# Mutating a nanobody against a CARD domain-containing protein

The starting design was a 121-residue nanobody modelled against a CARD domain-containing protein from Percomorphaceae.

Target sequence: ELKSKGKENKQKDKNIHFVECHRAALINRVSETGAILDKLREKDLISDENYDNVRGFKTTRNQMREILKIVTTKKGKDALYEILKGMKSLRPLMSELQGSQ

Starting design: EVQLVESGGGLVQPGGSLRLSCAASGSQGSSPMVAWYRQAPGKGRELVAGITNTGGTLYADSVKGRFTISRDNAKNTLYLQMNSLRPEDTAVYYCAFQQPGPNEKHVTLYWGQGTLVTVSS

Predicted structure:
């Protein structure tokens, strides 16, 4: 969900993090949530309890929603971006969202 | 700078239809996605529908099957066809144009001024 509160320039939002800007696309189009969770745990970015809790959701859409709720800091969002960028299966999606390089 | 002008909003009864337009002018650069967002009173902006350079589309669950995003490249215009409108679709609708941010992990989002859609009997 994109925040627009408090902007002086109503027609421009600068410096929006990629994972926040593309929240809907990530929820709707990323099915590799298990692998993402594994990598987040490897990096100590989520607890074992949170890992298990997210895995308990029945759909990848709900799992991605929960990942985005857990990963709220700039450091966490940067890490999530790098995980997504490094996954070969997500290369077409990432290229599409970043502007067809 | 990109400038975006939305039009086509208005008052419509539940079950009705509207077609929103967004005329884009200025530099378009390498924008990967153009989208419609909406903002109901007291709420944040939410994505309604998006379309990429390659024609891929994305819809919020709440509008899927009822709304259709499209574009006319010759006119540099983005459209949102809204059918089967419901009172909860009442919002200001914004066209949004994505550009690169200060680094690859960030983006800059340009907005139009918005067009009001009211769904009420």
């Amino acid at each position: 969900e994109l925040k627009s509160k408090g902007k002086e320039n109503k027609q421009k939002d600068k410096n929006i993090h990629f994972v926040e800007c593309h929240r809907a696309a990530l929820i709707n189009r990323v099915s590799e949530t298990g692998a993402i969770l594994d990598k987040l745990r490897e990096k100590d970015l989520i607890s074992d309890e949170n890992y298990d809790n997210v895995r308990g959701f029945k759909t990848t859409r709900n799992q991605m929603r929960e990942i985005l709720k857990i990963v709220t800091t700039k450091k966490g969002k940067d890490a999530l971006y790098e995980i997504l960028k490094g996954m070969k299966s997500l290369r077409p999606l990432m290229s599409e969202l970043q502007g067809s390089q | 700078e990109v400038q975006l002008v939305e039009s086509g909003g208005g008052l419509v009864q539940p079950g009705g239809s509207l077609r929103l337009s967004c005329a884009a002018s200025g530099s378009q650069g390498s924008s990967p996605m153009v989208a419609w967002y909406r903002q109901a009173p007291g709420k944040g902006r939410e994505l309604v529908a998006g379309i990429t350079n390659t024609g891929g589309t994305l819809y919020a669950d709440s509008v899927k099957g009822r709304f259709t995003i499209s574009r006319d490249n010759a006119k540099n215009t983005l459209y949102l066809q809204m059918n089967s409108l419901r009172p909860e679709d009442t919002a200001v609708y914004y066209c949004a144009f994505q550009q690169p941010g200060p680094n690859e992990k960030h983006v800059t989002l340009y907005w139009g001024q918005g067009t009001l859609v009211t769904v009420s009997s």

All structures and binding effects here were computed, not measured. Numbering is sequential along each chain rather than following an antibody scheme.

The binder's CDR3 lay along a target strand, with Lys105, Val107, Leu109 and framework Trp111 forming backbone hydrogen bonds to the target between Gln11 and Phe18. CDR2 met the target helices around Ala25 and Glu96, while CDR1 rested near the target's C-terminus. This design was the first running best.

## Pro32Arg + Thr52Asn

Pro32Arg + Thr52Asn was evaluated for binding, and the prediction was unfavorable. In CDR1, Pro32 had rested against target Gln98 and Gly99, which arginine only grazed. In CDR2, asparagine kept the hydrogen bond to target Glu96 but lost threonine's packing there. Either loss could have mattered.

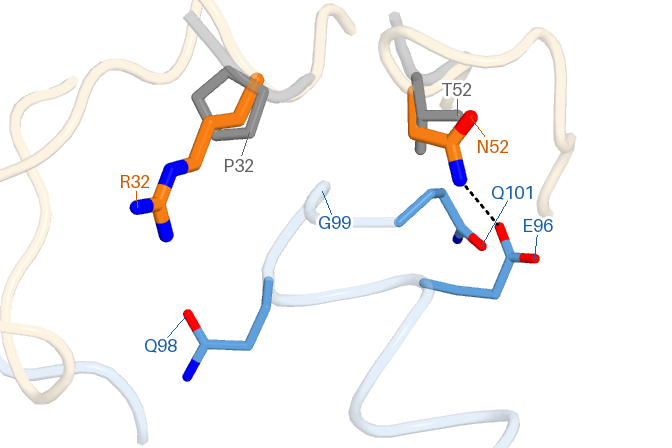
Pro32Arg + Thr52Asn, with the old binder laid onto the new pose, old side chains gray, new ones orange, and target Glu96, Gln98 and Gly99 blue. Dashes in these pictures mark polar contacts in a single prediction; a bond that most other predictions lack is treated as absent in the text.

## Pro32Ile + Thr54Met

In the Pro32Ile + Thr54Met variant, the predicted interaction was roughly preserved. Isoleucine retained proline's contacts with target Gln98 and Gly99, and the longer methionine in CDR2 settled against target Glu96, which threonine had only brushed. The pair was not kept.

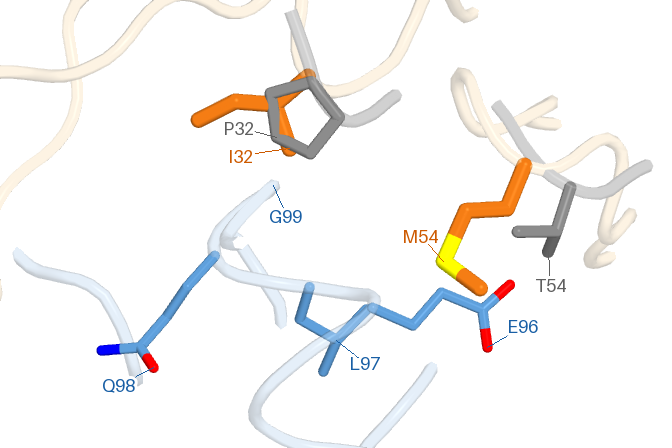
Pro32Ile + Thr54Met beside target Glu96, Leu97, Gln98 and Gly99.

## Gln98Trp + Tyr110His

When Gln98Trp + Tyr110His was introduced into the running best, predicted binding was greatly weakened. In CDR3, binder Gln98 had hydrogen-bonded to target His22 and the Leu97 backbone, while Tyr110 lay against target Lys12. The variant could not be placed reliably, leaving the cause unresolved.

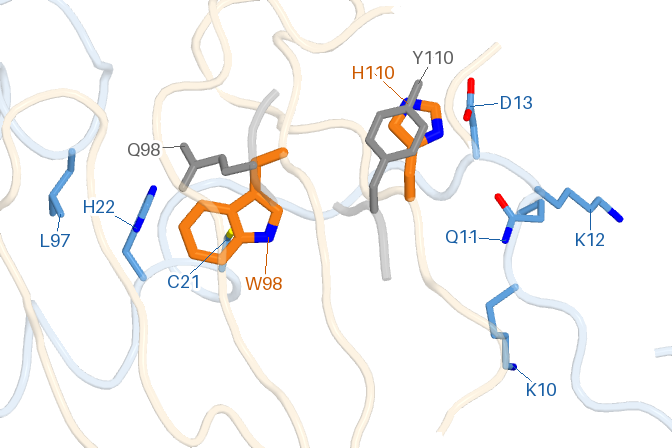
Gln98Trp + Tyr110His with target Lys12, Cys21, His22 and Leu97.

## His106Tyr

The modelled interface for His106Tyr was likely far worse than that of the running best. This CDR3 histidine had covered target Asn15, Ile16 and His17. No dependable binding arrangement emerged with tyrosine, so contacts could not explain the drop.

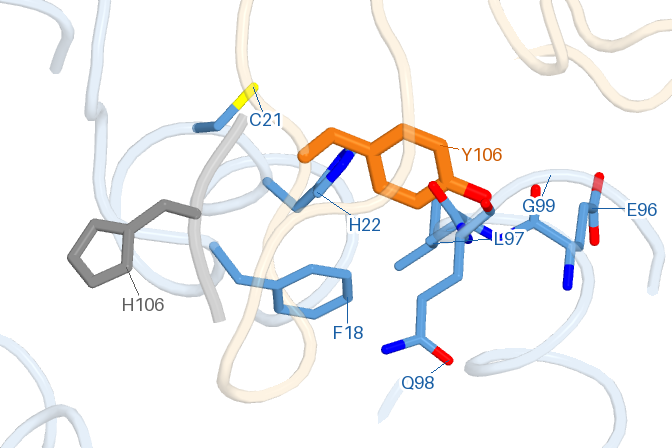
His106Tyr laid onto the earlier design's pose, with target Phe18, Cys21, His22 and Leu97.

## Leu58Phe + Tyr110Gly

Leu58Phe + Tyr110Gly made predicted binding much weaker. Leu58 in CDR2 had fitted against target Ala24, Ala25 and Asn28, and binder Tyr110 against target Lys12. Phenylalanine may have crowded the helix, or glycine loosened CDR3, but the variant's placement was too uncertain to tell.

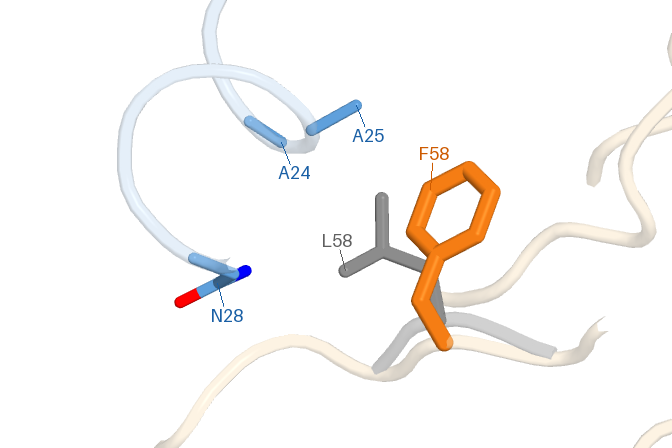
Leu58Phe laid onto the earlier design's pose, with target Ala24, Ala25 and Asn28.

## Val107Trp + Tyr110Phe

The sequence containing Val107Trp + Tyr110Phe was predicted to bind far more loosely. Tryptophan kept valine's backbone bonds and contact with target Cys21, but traded packing against target Ile16 for Phe18, His22, Leu97 and Gln98. Phenylalanine still met target Lys12. Despite gains elsewhere, binder Pro102, Lys105 and His106 lost contacts, suggesting that added bulk displaced CDR3.

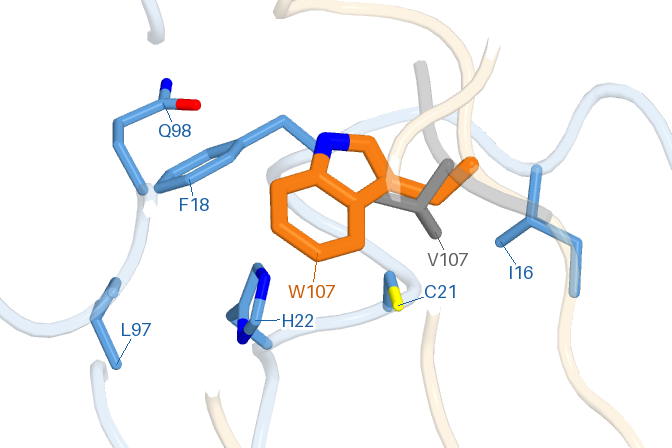
Val107Trp among target Ile16, Phe18, Cys21, His22, Leu97 and Gln98.

## His106Lys + Thr108Val

His106Lys + Thr108Val was assessed, and the computed effect was strongly unfavorable. Binder His106 had lain along target Asn15 to His17, and Thr108 against target Lys12 and Lys14. Adding positive charge and removing a hydroxyl may have suited this lysine-rich strand poorly, though no trustworthy pose was available to check.

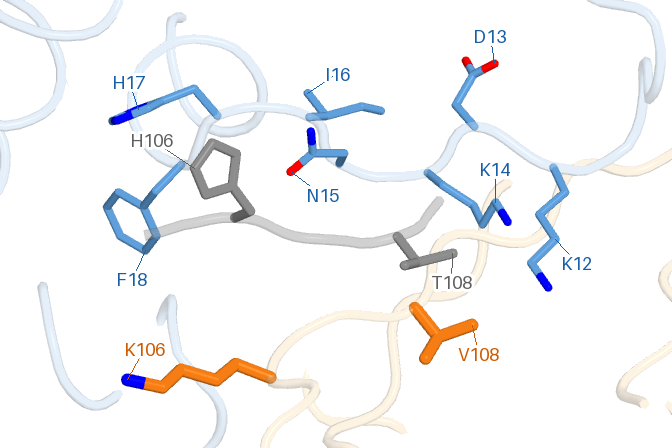
His106Lys + Thr108Val laid onto the earlier design's pose, with target Lys12 through Phe18.

## Leu109Ile

In the Leu109Ile variant, the modelled interaction was essentially preserved. The similarly sized isoleucine maintained CDR3's backbone bond to target Asp13 and hydrophobic contact with target Ile16. Binder Gln98 gained contact with target Cys21, but the running best stayed unchanged.

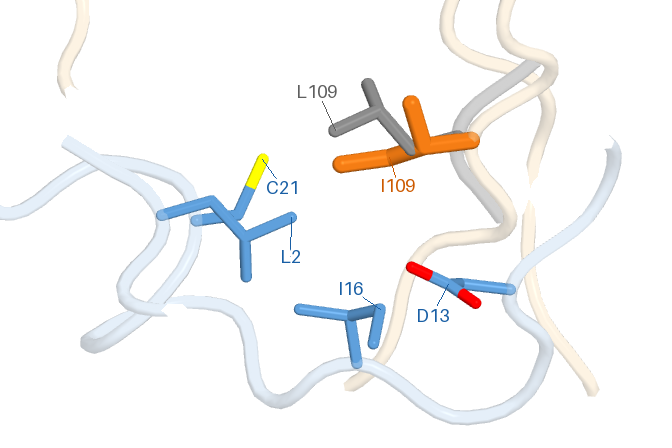
Leu109Ile near target Leu2, Asp13, Ile16 and Cys21.

## Glu104Pro + His106Tyr

When Glu104Pro + His106Tyr was introduced, predicted binding improved, and the variant became the running best. Binder Glu104 had formed a salt bridge with target Lys85 but sat near the negative Glu82. Proline shed both interactions, stayed against target Tyr81 and gained a backbone hydrogen bond to target Gln98. Tyrosine lost contact with target Ile16 but hydrogen-bonded to target Asp78.

Since His106Tyr alone had fared badly, tyrosine's effect apparently depended on proline, perhaps through a stiffer loop or relieved repulsion.

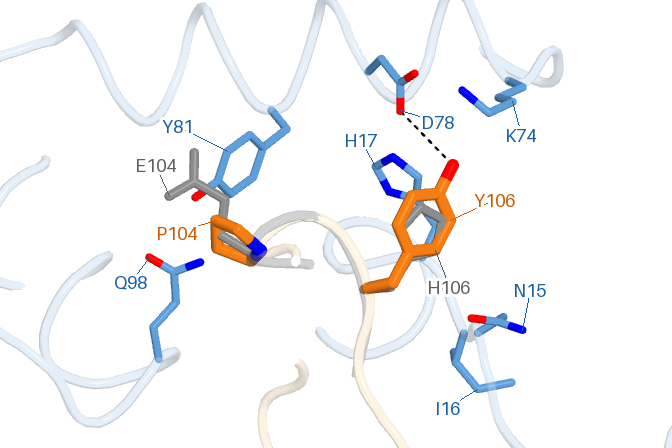
Glu104Pro + His106Tyr with target Asn15, His17, Asp78, Tyr81 and Gln98.

## Pro32Phe

The computed interface for Pro32Phe was likely worse than that of the running best. Both residues touched target Gln98 and Gly99, so the contacts offered no explanation. Proline's compact shape may have suited CDR1 better.

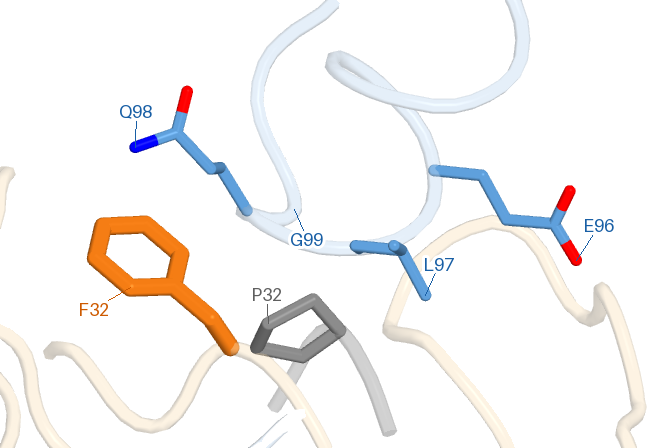
Pro32Phe beside target Glu96 through Gly99.

## Pro32Leu + Pro100Leu

Pro32Leu + Pro100Leu made predicted binding weaker. Binder Leu32 kept contact with target Gly99 but lost Gln98, which instead met binder Leu100, a CDR3 position previously without a stable partner. Replacing both prolines may have left the loops too flexible.

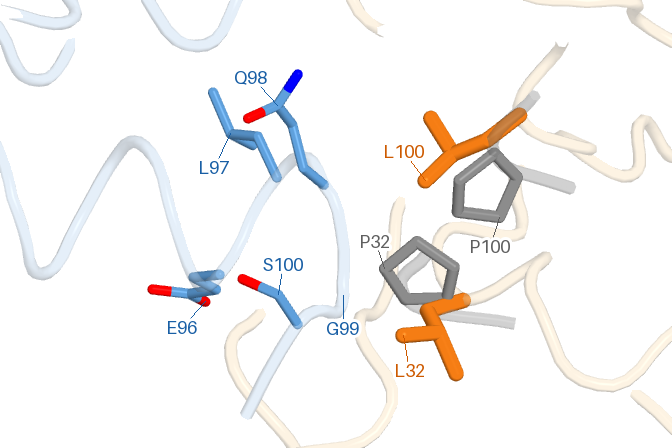
Pro32Leu + Pro100Leu beside target Glu96 through Ser100.

## Gly56Asp + Leu58Ile

The sequence containing Gly56Asp + Leu58Ile was expected to bind much more loosely. In CDR2, glycine had only skimmed target Glu96. Aspartate formed a salt bridge with target Arg29 but pressed its negative charge against that glutamate. Isoleucine lost leucine's contact with target Asn28, and binder Val107 stopped packing against target Ile16. Repulsion and poorer fit plausibly outweighed the bridge.

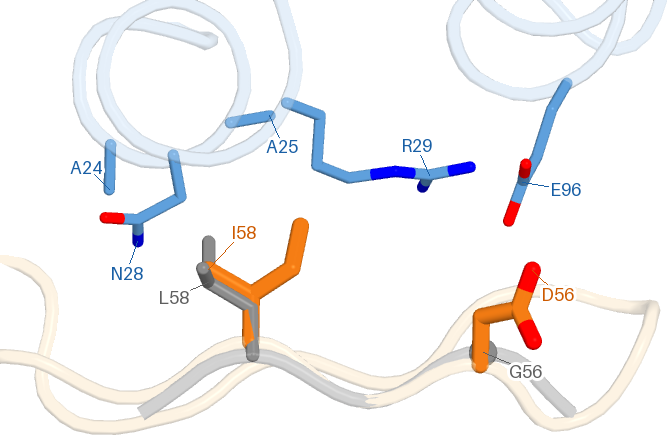
Gly56Asp + Leu58Ile with target Ala24, Ala25, Asn28, Arg29 and Glu96.

## Thr52Tyr + Leu109Ile

Thr52Tyr + Leu109Ile received a favorable prediction, and both mutations were carried forward. Tyrosine gave up threonine's hydrogen bond to target Glu96 but spread across both Glu96 and Leu97, while binder Thr54 also met the glutamate. Isoleucine kept target Asp13 and Ile16 as partners but lost Cys21, and binder Val107 lost its packing against target Ile16. Leu109Ile had been neutral in an earlier background, hinting that tyrosine helped, though it was never tested alone.

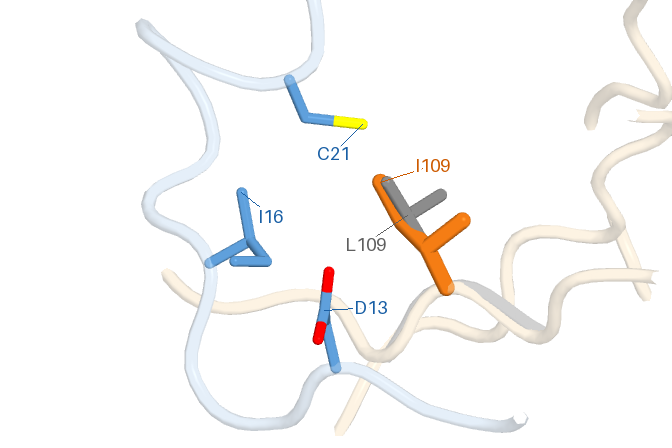
Leu109Ile with target Asp13, Ile16 and Cys21.

## Gln98Val

In the Gln98Val variant, the predicted interaction was strengthened, giving a new running best. Valine lost glutamine's hydrogen bond to target His22 but stayed against target Cys21, while binder Tyr106 and Val107 gained packing against target Ile16. A compact hydrophobic side chain may have let CDR3 settle closer.

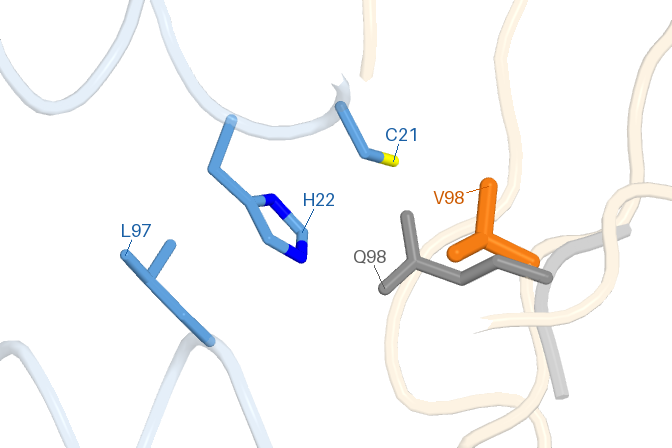
Gln98Val near target Cys21, His22 and Leu97.

## Val98Gly + Ile109Ala

When Val98Gly + Ile109Ala was introduced, modelled binding weakened sharply. The mutations cut back the side chains that had met target Cys21 and Ile16. Lost hydrophobic packing was a plausible cause, although the variant adopted no reliable pose.

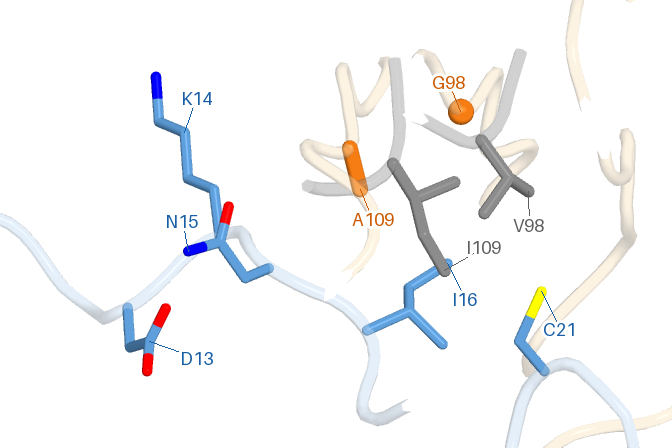
Val98Gly + Ile109Ala with target Asp13 through Ile16 and Cys21.

## Tyr52Trp + Tyr106Arg

The predicted interface for Tyr52Trp + Tyr106Arg was likely worse than that of the running best. Tryptophan kept contact with target Glu96 and Leu97 and added Ala25. Arginine formed a salt bridge with target Asp78 and a hydrogen bond to target His17, but lost Ile16 and approached the target's positive Lys74, possibly offsetting those gains.

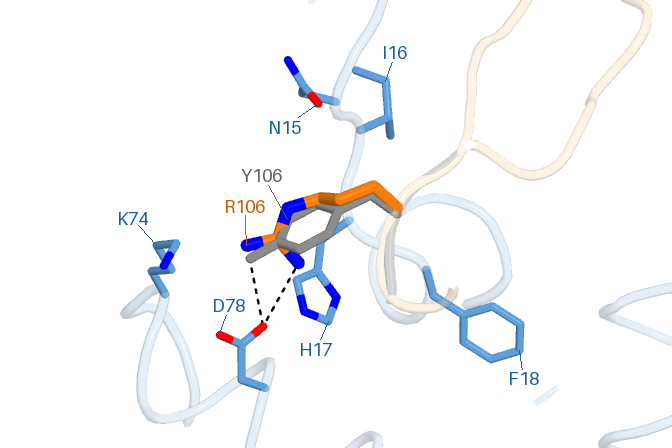
Tyr106Arg with target Asn15, Ile16, His17, Lys74 and Asp78.

## The final design and the target's preferences

The overall best carried Thr52Tyr + Gln98Val + Glu104Pro + His106Tyr + Leu109Ile. It was predicted to bind far better than the start, with a confidently modelled interface.

Final design: EVQLVESGGGLVQPGGSLRLSCAASGSQGSSPMVAWYRQAPGKGRELVAGIYNTGGTLYADSVKGRFTISRDNAKNTLYLQMNSLRPEDTAVYYCAFVQPGPNPKYVTIYWGQGTLVTVSS

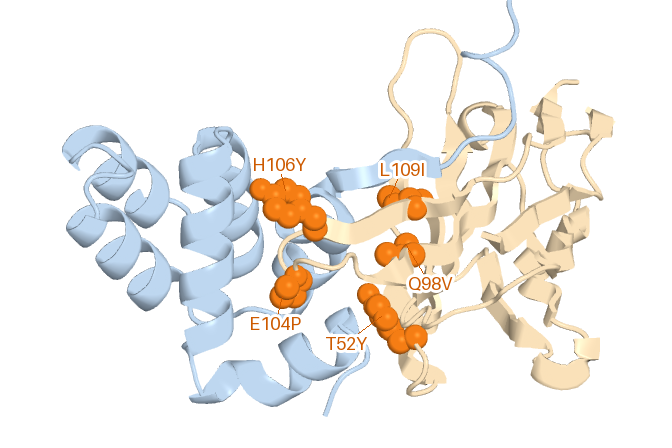
The whole final complex, with the target pale blue, the binder pale orange and side chains that differ from the start as orange spheres.

The predictions favored a CDR3 paired with the target strand through the backbones of binder residues 105, 107 and 109, extended by framework Trp111. Target Ile16 and Cys21 were best served by modest aliphatic side chains: valine at binder positions 98 and 107, and leucine or isoleucine at 109. Binder Lys105 paired with target Glu82, and Tyr106 with target Asp78, though that tyrosine was favored only alongside Pro104. Elsewhere, the preferred binder had aromatic Tyr52 over target Glu96 and Leu97, Leu58 against the helix around target Ala25, and compact Pro32 in CDR1.

The predictions disfavored variants with tryptophan at binder position 98 or 107, truncation of both 98 and 109, or new salt bridges that brought like charges near target Glu96 or Lys74. Each of these cautions came from paired mutations, so individual blame remained uncertain.